# An antibody Fv against a cupin domain

A tryptophan, flanked by a phenylalanine and a tyrosine in an acidic loop, was the landmark of this site on a cupin type-2 domain-containing protein from Pseudomonadota. The starting antibody spanned that loop and the neighbouring strands. All structures and effects described here were computed, and no binding measurement contributed to them.

Target sequence: MPNLLADIPADLPQELFQTLFSGSAGFRVERIVSRGHASPEDFWYDQDEHEWVLLLAGAAELAYADPPRHQQLAPGDAVLIPAHCRHRVAWTTPAQDSVWLAVFFSEK

Starting heavy and light chains: VH: QVQLVQSGAEVKKPGASVKVSCETSGYRVDSYGISWVRQAPGHGLEWMGWIIFGSGKTNYAQKLQGRVTMTTDTSTSTAYMELRSLRSDDTAVYYCARLTFRYFTMDYWGQGTLVTVSS VL: DIQMTQSPSSVSASVGDRVTITCRASQGVYENLAWFQHKPGKAPKLLIYAASLLQSGVPSRFSGSGSGTDFTLTISSLQPEDFATYYCQQSYGGRGTFGQGTRLEIK

In silico complex, binder last:
Amino acid sequence: MPNLLADIPADLPQELFQTLFSGSAGFRVERIVSRGHASPEDFWYDQDEHEWVLLLAGAAELAYADPPRHQQLAPGDAVLIPAHCRHRVAWTTPAQDSVWLAVFFSEK
Amino acid sequence: QVQLVQSGAEVKKPGASVKVSCETSGYRVDSYGISWVRQAPGHGLEWMGWIIFGSGKTNYAQKLQGRVTMTTDTSTSTAYMELRSLRSDDTAVYYCARLTFRYFTMDYWGQGTLVTVSS
Amino acid sequence: DIQMTQSPSSVSASVGDRVTITCRASQGVYENLAWFQHKPGKAPKLLIYAASLLQSGVPSRFSGSGSGTDFTLTISSLQPEDFATYYCQQSYGGRGTFGQGTRLEIK
């Protein structure tokens, strides 16, 4: 398997989402790379899929709408975000690349 | 369950404006955008731009910059596309589609609205 | 804006054939590439997103591959209902651009 901390593009106008593998049962595993990127103003993800995400490098903060709260992440931190849990990326550090491993899956 | 329903066909003269509506249901509008795409007779699909429901932020195709305005009304879950200074080559079927922001893809589409521009 | 070139512009094929359609971007778009099927009188239908991910409800005979600038849509065993025009669309940087389309005709 490739080193997920390697081969990051020098030009990154938006978060990079790369599929690592997927299964016929409707899951996928992605590498996500952020560099100071955050979710658009007044935008909340509201996904049909569950998302388990692990921060491998960098620093980030997630925000949740219901109820309002923030969660800071450091390397090694993992979060399970249930389907329809409204969330956004409030901040990612511009000082280095933040590399995430994400698993998206459904119960049906 | 996700559904996008567009306004009916329109006939316009050159120089006029048209405003097409796209009423959405079955999902939370502040978690997606609306993309607009048209197809002129005998031509392929042409991306026109998109709008984010929450912020109202837009991104327009360069060719249409200055002639197109996209808006939303969150109280009715409806998006609008207005095209001004119509020309005969604006005759097309106009589609709205739900836009995801993770991949910027159009997963659910409206039925289309024919706009005919003729003298 | 990024230009998308599809090839071929049309193809005639028989039921059961394997059909391959290609799409080339004028610059790298990573995996930000989708494929659509468009039949007369109907709205376009998303088949493939993120270059290779199959949209829910789309038959498994459709597959996508590629990254960067070169992308392929494959129909492994053509069915009568697959007669349509196919479009690729890149979405890198949030600005969508369609290829010019490929018309698939039954021989």

Numbering runs sequentially along each chain, without an antibody scheme. Each variant was made from the best design so far and compared with it.

## Heavy p.Tyr32Phe

Heavy Tyr32, in CDR-H1, grazed target Phe43 and Asp46. Removing its hydroxyl was predicted to be tolerated, without benefit, so the starting design stood. Phenylalanine brushed only Phe43, suggesting that the hydroxyl contributed little.

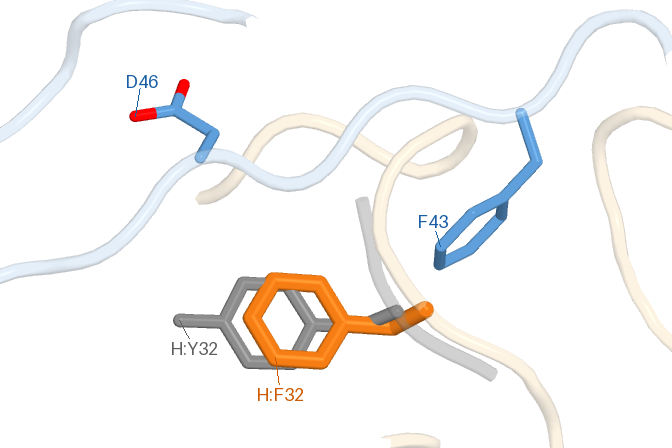
Heavy p.Tyr32Phe beside target Phe43 and Asp46, with the old side chain gray, the new one orange and target residues blue. Only one of the repeated predictions is pictured each time, with dashes for its possible hydrogen bonds; some don't hold up in repeat predictions, and the text doesn't count them.

## Light p.Tyr30Asn and p.Ser52Thr

Light Tyr30, in CDR-L1, lay against target Pro9 and Leu16, while light Ser52, in CDR-L2, had no lasting contact. Together the mutations were predicted to be advantageous, and both were kept.

Asn30 retained only Leu16, and Thr52 skimmed target Thr19. Elsewhere, heavy Phe101 reached target Pro40, and the light Ser91 backbone hydrogen-bonded to target Gln14. The Fv may have seated itself better, though neither mutation can be credited alone.

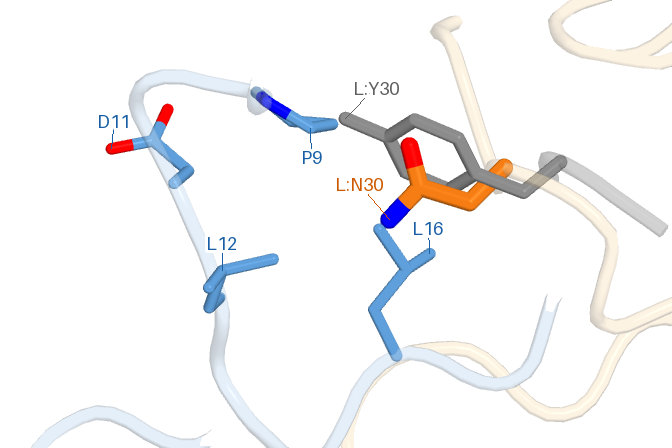
Light p.Tyr30Asn with target Pro9, Asp11, Leu12 and Leu16.

## Light p.Tyr92Lys

In CDR-L3, light Tyr92 rested on target Pro13 and hydrogen-bonded to the backbone of target Asp11. Lysine was predicted to be neutral and was not adopted. It still covered Pro13 and formed a salt bridge with Asp11, apparently an even exchange of polar contacts.

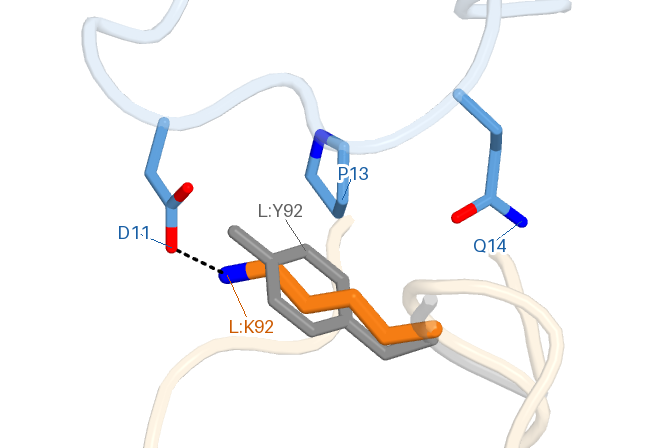
Light p.Tyr92Lys with target Asp11, Pro13 and Gln14.

## Heavy p.Arg28Tyr and p.Ser31Asp

In CDR-H1, heavy Arg28 leaned on target Arg86 despite their like charges, and heavy Ser31 hydrogen-bonded to the backbone of target Trp44. This pair was predicted to be severely damaging.

Tyr28 only grazed target Asp46. Asp31 lay against Trp44 and paired with Arg86, but sat close to the like-charged Asp46. Heavy Asp30 lost its Arg86 salt bridge and its backbone bond to Trp44, and heavy Phe104 left target Gln14. Disruption of the CDR-H1 polar network probably outweighed the new ion pair.

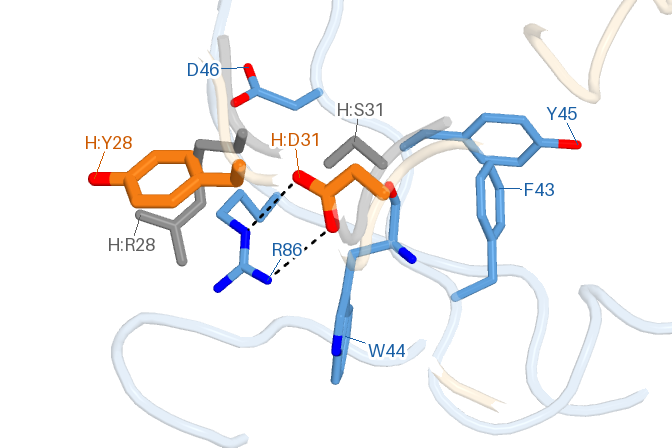
Heavy p.Arg28Tyr and p.Ser31Asp with target Phe43, Trp44, Tyr45, Asp46 and Arg86.

## Heavy p.Ser31Asp and p.Ser55Glu

This variant replaced heavy Ser31, the partner of the target Trp44 backbone, along with heavy Ser55, which skimmed target Glu41 and Asp42 from CDR-H2. The combination was predicted to be damaging.

Asp31 again approached target Asp46, and Glu55 faced both nearby carboxylates. Heavy Asp30 lost the same bonds as before, and heavy Arg28 left target Arg86. Repulsion from the acidic loop is a plausible cause, although the blame cannot be divided.

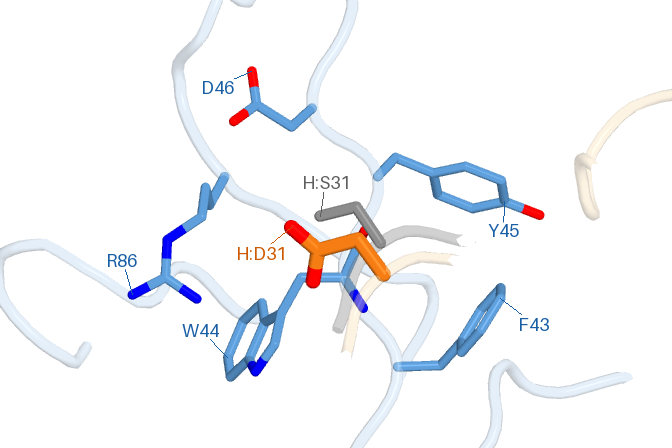
Heavy p.Ser31Asp with target Phe43, Trp44, Tyr45, Asp46 and Arg86.

## Heavy p.Gly54Val

Heavy Gly54, in CDR-H2, scarcely met target Asp42. Valine was predicted to be tolerated but no better, and glycine stayed. The new side chain did lie against Asp42, though methyl groups presumably gain little beside a carboxylate.

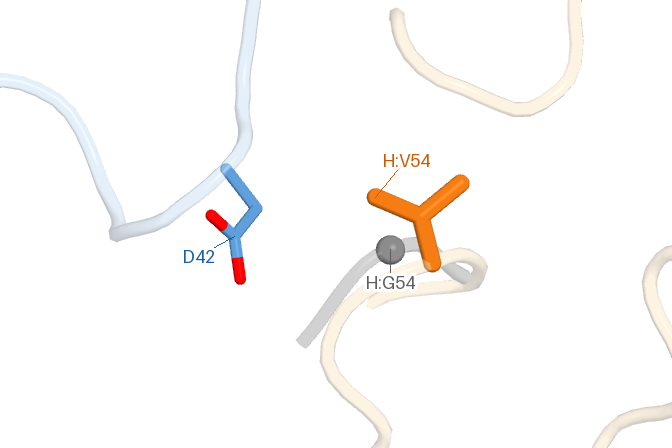
Heavy p.Gly54Val beside target Asp42.

## Heavy p.Tyr32His and p.Arg102Tyr

Heavy Tyr32 only brushed target Phe43 and Asp46. Heavy Arg102, in CDR-H3, nestled among target Phe17, Tyr45 and Phe104, with a hydrogen bond to target Gln47 and a salt bridge to target Glu51. Replacing both was predicted to be highly damaging.

No reliable binding mode emerged, so new contacts could not be read. Arginine suits an aromatic pocket containing an acid, making its loss the likelier cause, but it was not tested alone.

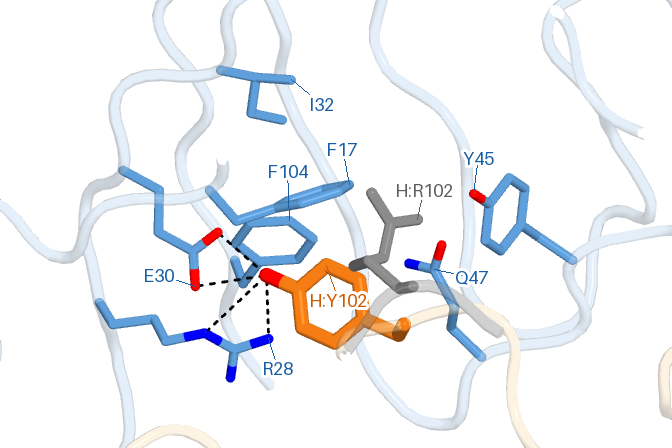
Heavy p.Arg102Tyr with target Phe17, Arg28, Glu30, Ile32, Tyr45, Gln47 and Phe104.

## Light p.Asn30Tyr and p.Leu53Ile

Light Asn30 touched target Leu16, and light Leu53, in CDR-L2, covered target Thr19 and Arg28. Restoring the tyrosine while introducing isoleucine was predicted to be strongly damaging.

Tyr30 regained target Pro9, but Ile53 held only Arg28. The light Ser91 and Tyr92 hydrogen bonds disappeared, as did the packing of heavy Tyr103 against target Glu30. Either the bulkier ring or the β-branched isoleucine could have shifted the Fv.

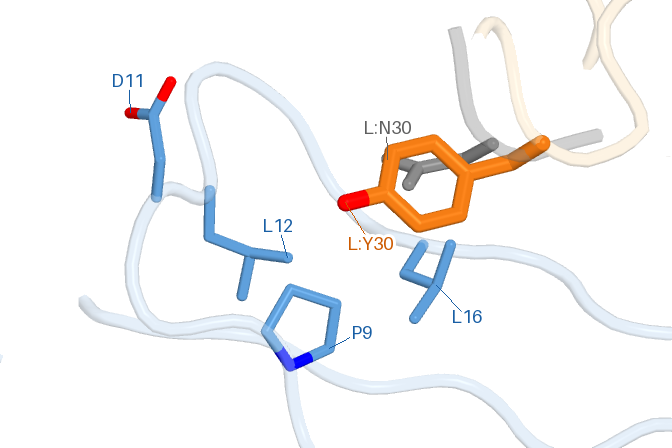
Light p.Asn30Tyr with target Pro9, Asp11, Leu12 and Leu16.

## Heavy p.Tyr103Pro and light p.Glu31Thr

Heavy Tyr103, in CDR-H3, lay on target Phe17 and Glu30 and hydrogen-bonded to target Arg28 and Glu30. Light Glu31, in CDR-L1, rested against target Gln18. The double mutation was predicted to be very damaging, and the Fv could no longer be placed with confidence. Proline removes both ring and hydroxyl and may distort the loop, though threonine could also have contributed.

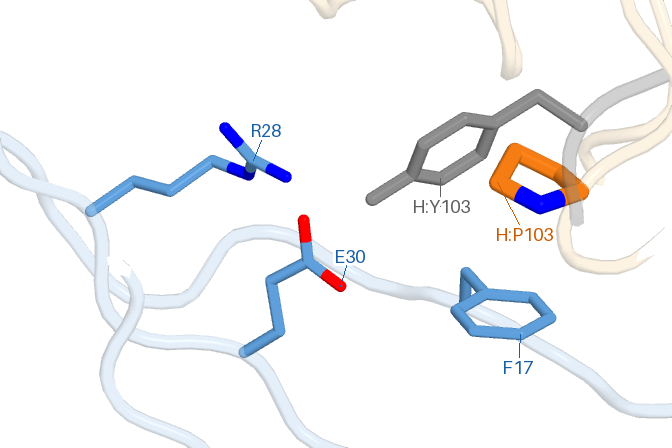
Heavy p.Tyr103Pro with target Phe17, Arg28 and Glu30.

## Heavy p.Tyr103Leu

Here heavy Tyr103, with its contacts to target Phe17, Arg28 and Glu30, was changed alone. Leucine was predicted to be damaging.

It kept only Phe17. Heavy Arg102 abandoned target Gln47 and Glu51 for Glu30, approaching the like-charged target Arg28, and light Ser91 lost its hydrogen bond. By occupying Glu30, the tyrosine may have kept the arginine directed into its pocket.

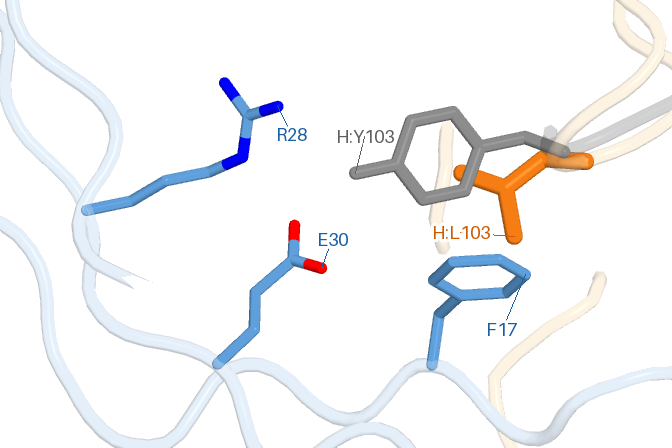
Heavy p.Tyr103Leu with target Phe17, Arg28 and Glu30.

## Light p.Thr52Asn and p.Leu53Glu

Light Thr52 skimmed target Thr19, while light Leu53 lay across target Thr19 and Arg28. These mutations were predicted to be severely damaging and left no dependable model of the complex. Glutamate might have been expected to pair with Arg28, but it sacrificed a nonpolar surface near target Glu30. That explanation remains tentative, and the asparagine's share is unknown.

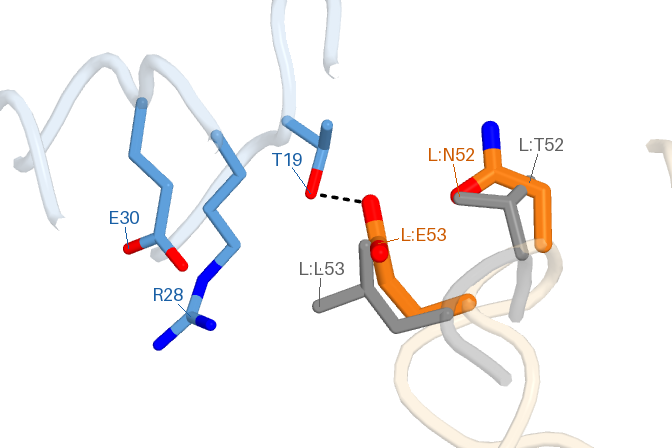
Light p.Thr52Asn and p.Leu53Glu with target Thr19, Arg28 and Glu30.

## Heavy p.Phe101Val and light p.Asn30Glu

Heavy Phe101, in CDR-H3, sat on target Pro40 and Phe43, and light Asn30 on target Leu16. The pair was predicted to be tolerated, with no gain to carry forward. Both replacements preserved those contacts. A new backbone hydrogen bond between heavy Ser55 and target Glu41 may have offset the loss of the light Ser91 bond.

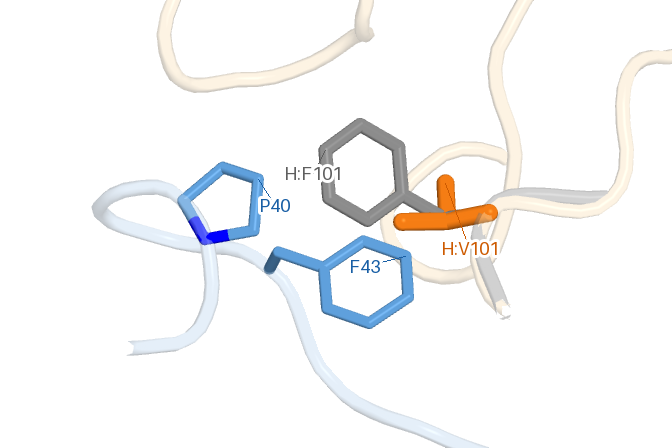
Heavy p.Phe101Val with target Pro40 and Phe43.

## Heavy p.Phe101Glu

This variant put a charge where heavy Phe101 met target Pro40 and Phe43. The effect was predicted to be neutral, so phenylalanine remained. Glutamate still touched both, probably through its methylene groups, although heavy Ile52 lost Pro40. The position seemed not to require a ring.

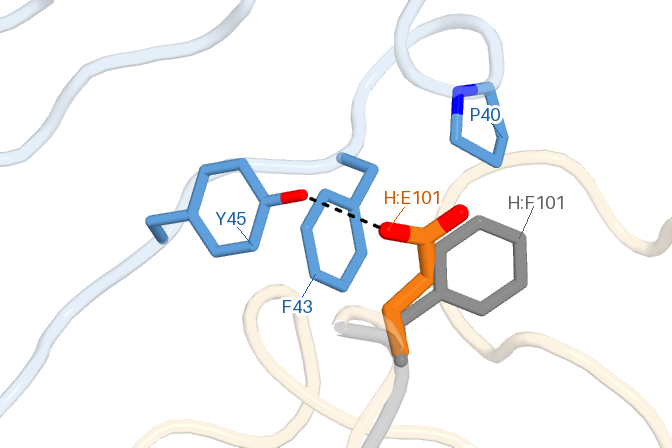
Heavy p.Phe101Glu with target Pro40, Phe43 and Tyr45.

## Heavy p.Phe101Tyr and p.Tyr103Phe

A hydroxyl was added to heavy Phe101, over target Pro40 and Phe43, and removed from heavy Tyr103, which bonded to target Arg28 and Glu30. The swap was predicted to be damaging.

Tyr101 kept its contacts, while heavy Ile52 lost Pro40. Phe103 held only target Phe17, and heavy Arg102 again turned from target Gln47 and Glu51 to Glu30. The resemblance to the leucine variant pointed to the missing hydroxyl.

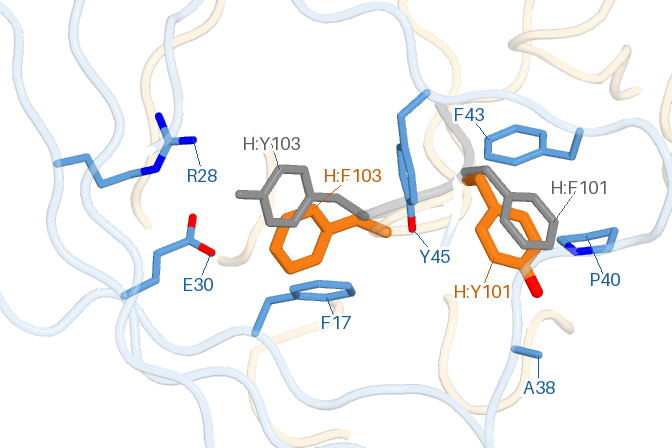
Heavy p.Phe101Tyr and p.Tyr103Phe with target Phe17, Arg28, Glu30, Ala38, Pro40, Phe43 and Tyr45.

## Heavy p.Phe101Tyr

Heavy Phe101, against target Pro40 and Phe43, now became tyrosine on its own. This was predicted to be advantageous and gave the best design so far. Tyr101 had the same partners and heavy Ile52 lost Pro40, so the contacts did not explain the gain. The result did assign the previous setback to heavy p.Tyr103Phe.

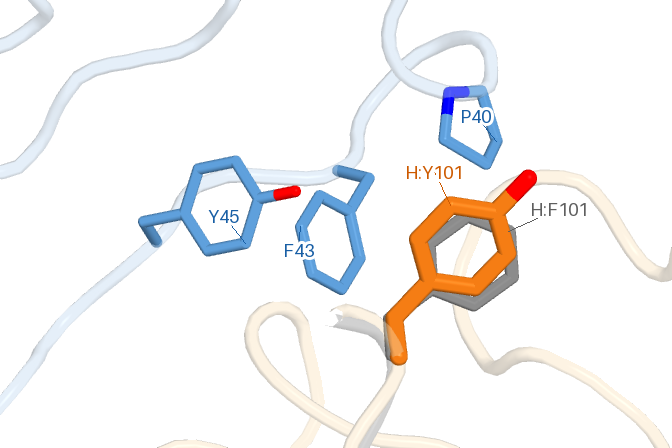
Heavy p.Phe101Tyr with target Pro40, Phe43 and Tyr45.

## Heavy p.Ser55Lys

Heavy Ser55 now rested against target Glu41. Lysine was predicted to be tolerated without improvement and was set aside. It reached target Asp42 as well but formed no salt bridge, perhaps because solvent satisfied these charges.

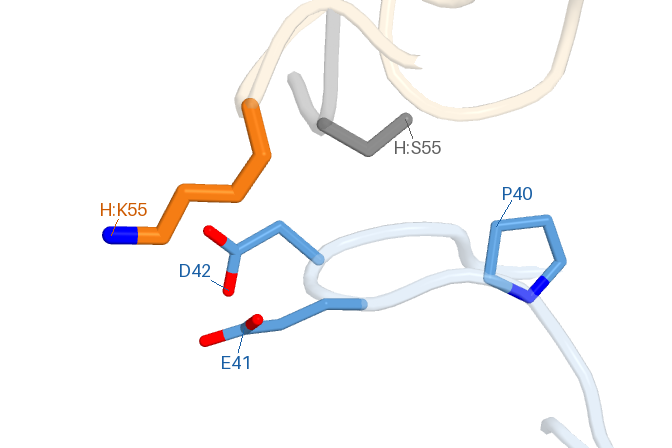
Heavy p.Ser55Lys with target Pro40, Glu41 and Asp42.

## Heavy p.Gly33Phe

Heavy Gly33, in CDR-H1, made no consistent contact with the target. Phenylalanine here was predicted to be advantageous and was retained.

Its ring settled on target Pro40 and Phe43, heavy Ile52 regained Pro40, and heavy Tyr101 reached target Tyr45. It probably filled a gap and consolidated a hydrophobic cluster.

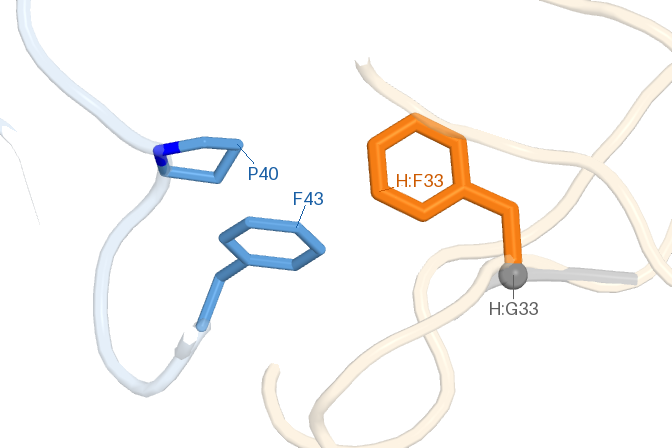
Heavy p.Gly33Phe with target Pro40 and Phe43.

## Heavy p.Phe104Val

Heavy Phe104, in CDR-H3, lay against target Gln14. Valine was predicted to be damaging and was rejected. It hardly reached Gln14, and the lost surface apparently mattered more than the accompanying separation of heavy Arg102 from the like-charged target Arg28.

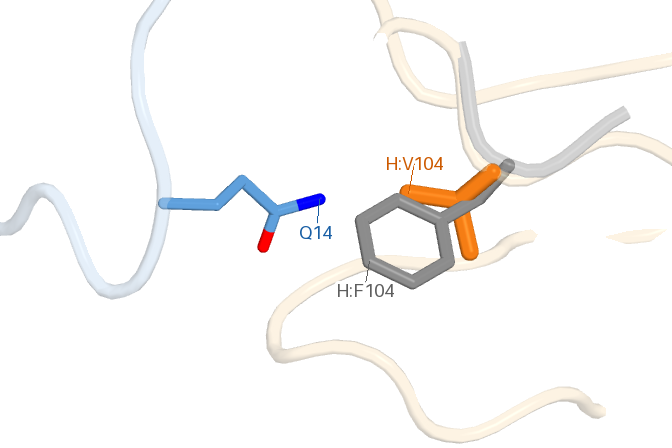
Heavy p.Phe104Val beside target Gln14.

## The final design and the target's preferences

The best design overall carried heavy p.Gly33Phe and p.Phe101Tyr with light p.Tyr30Asn and p.Ser52Thr. It was predicted to be far better than the starting antibody, with a confidently modelled interface.

Final heavy and light chains: VH: QVQLVQSGAEVKKPGASVKVSCETSGYRVDSYFISWVRQAPGHGLEWMGWIIFGSGKTNYAQKLQGRVTMTTDTSTSTAYMELRSLRSDDTAVYYCARLTYRYFTMDYWGQGTLVTVSS VL: DIQMTQSPSSVSASVGDRVTITCRASQGVNENLAWFQHKPGKAPKLLIYAATLLQSGVPSRFSGSGSGTDFTLTISSLQPEDFATYYCQQSYGGRGTFGQGTRLEIK

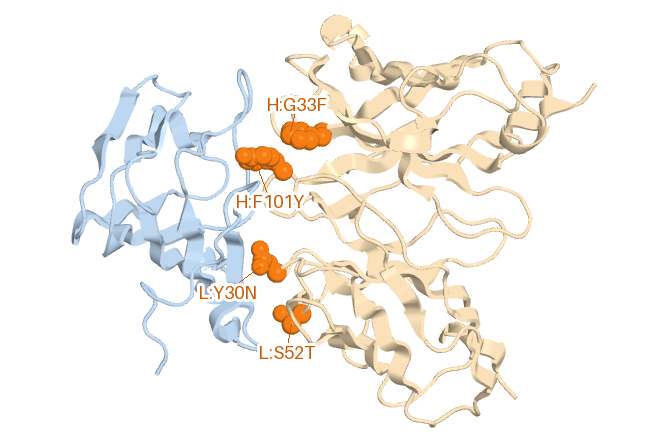
The whole final complex, with the target pale blue, the binder pale orange and side chains that differ from the start as orange spheres.

The predictions favored a core of heavy Arg102, reaching among the target's aromatic rings to Gln47 and Glu51, and heavy Tyr103, whose hydroxyl engaged target Arg28 and Glu30. Around it they favored aromatic side chains: heavy Phe33 and Tyr101 on target Pro40 and Phe43, and heavy Phe104 on target Gln14.

On less direct evidence from paired mutations, they also favored heavy Arg28, Asp30 and Ser31 near target Trp44 and Arg86, leucine at light 53, and asparagine at light 30 together with threonine at light 52. Heavy 32, 54 and 55 and light 92 each accepted a substitution without gain.

The changes to avoid, by these predictions, were removing the heavy Tyr103 hydroxyl, shrinking heavy Phe104 and, probably, replacing heavy Arg102 or light Leu53 or adding a carboxylate at heavy 31 beside target Asp46.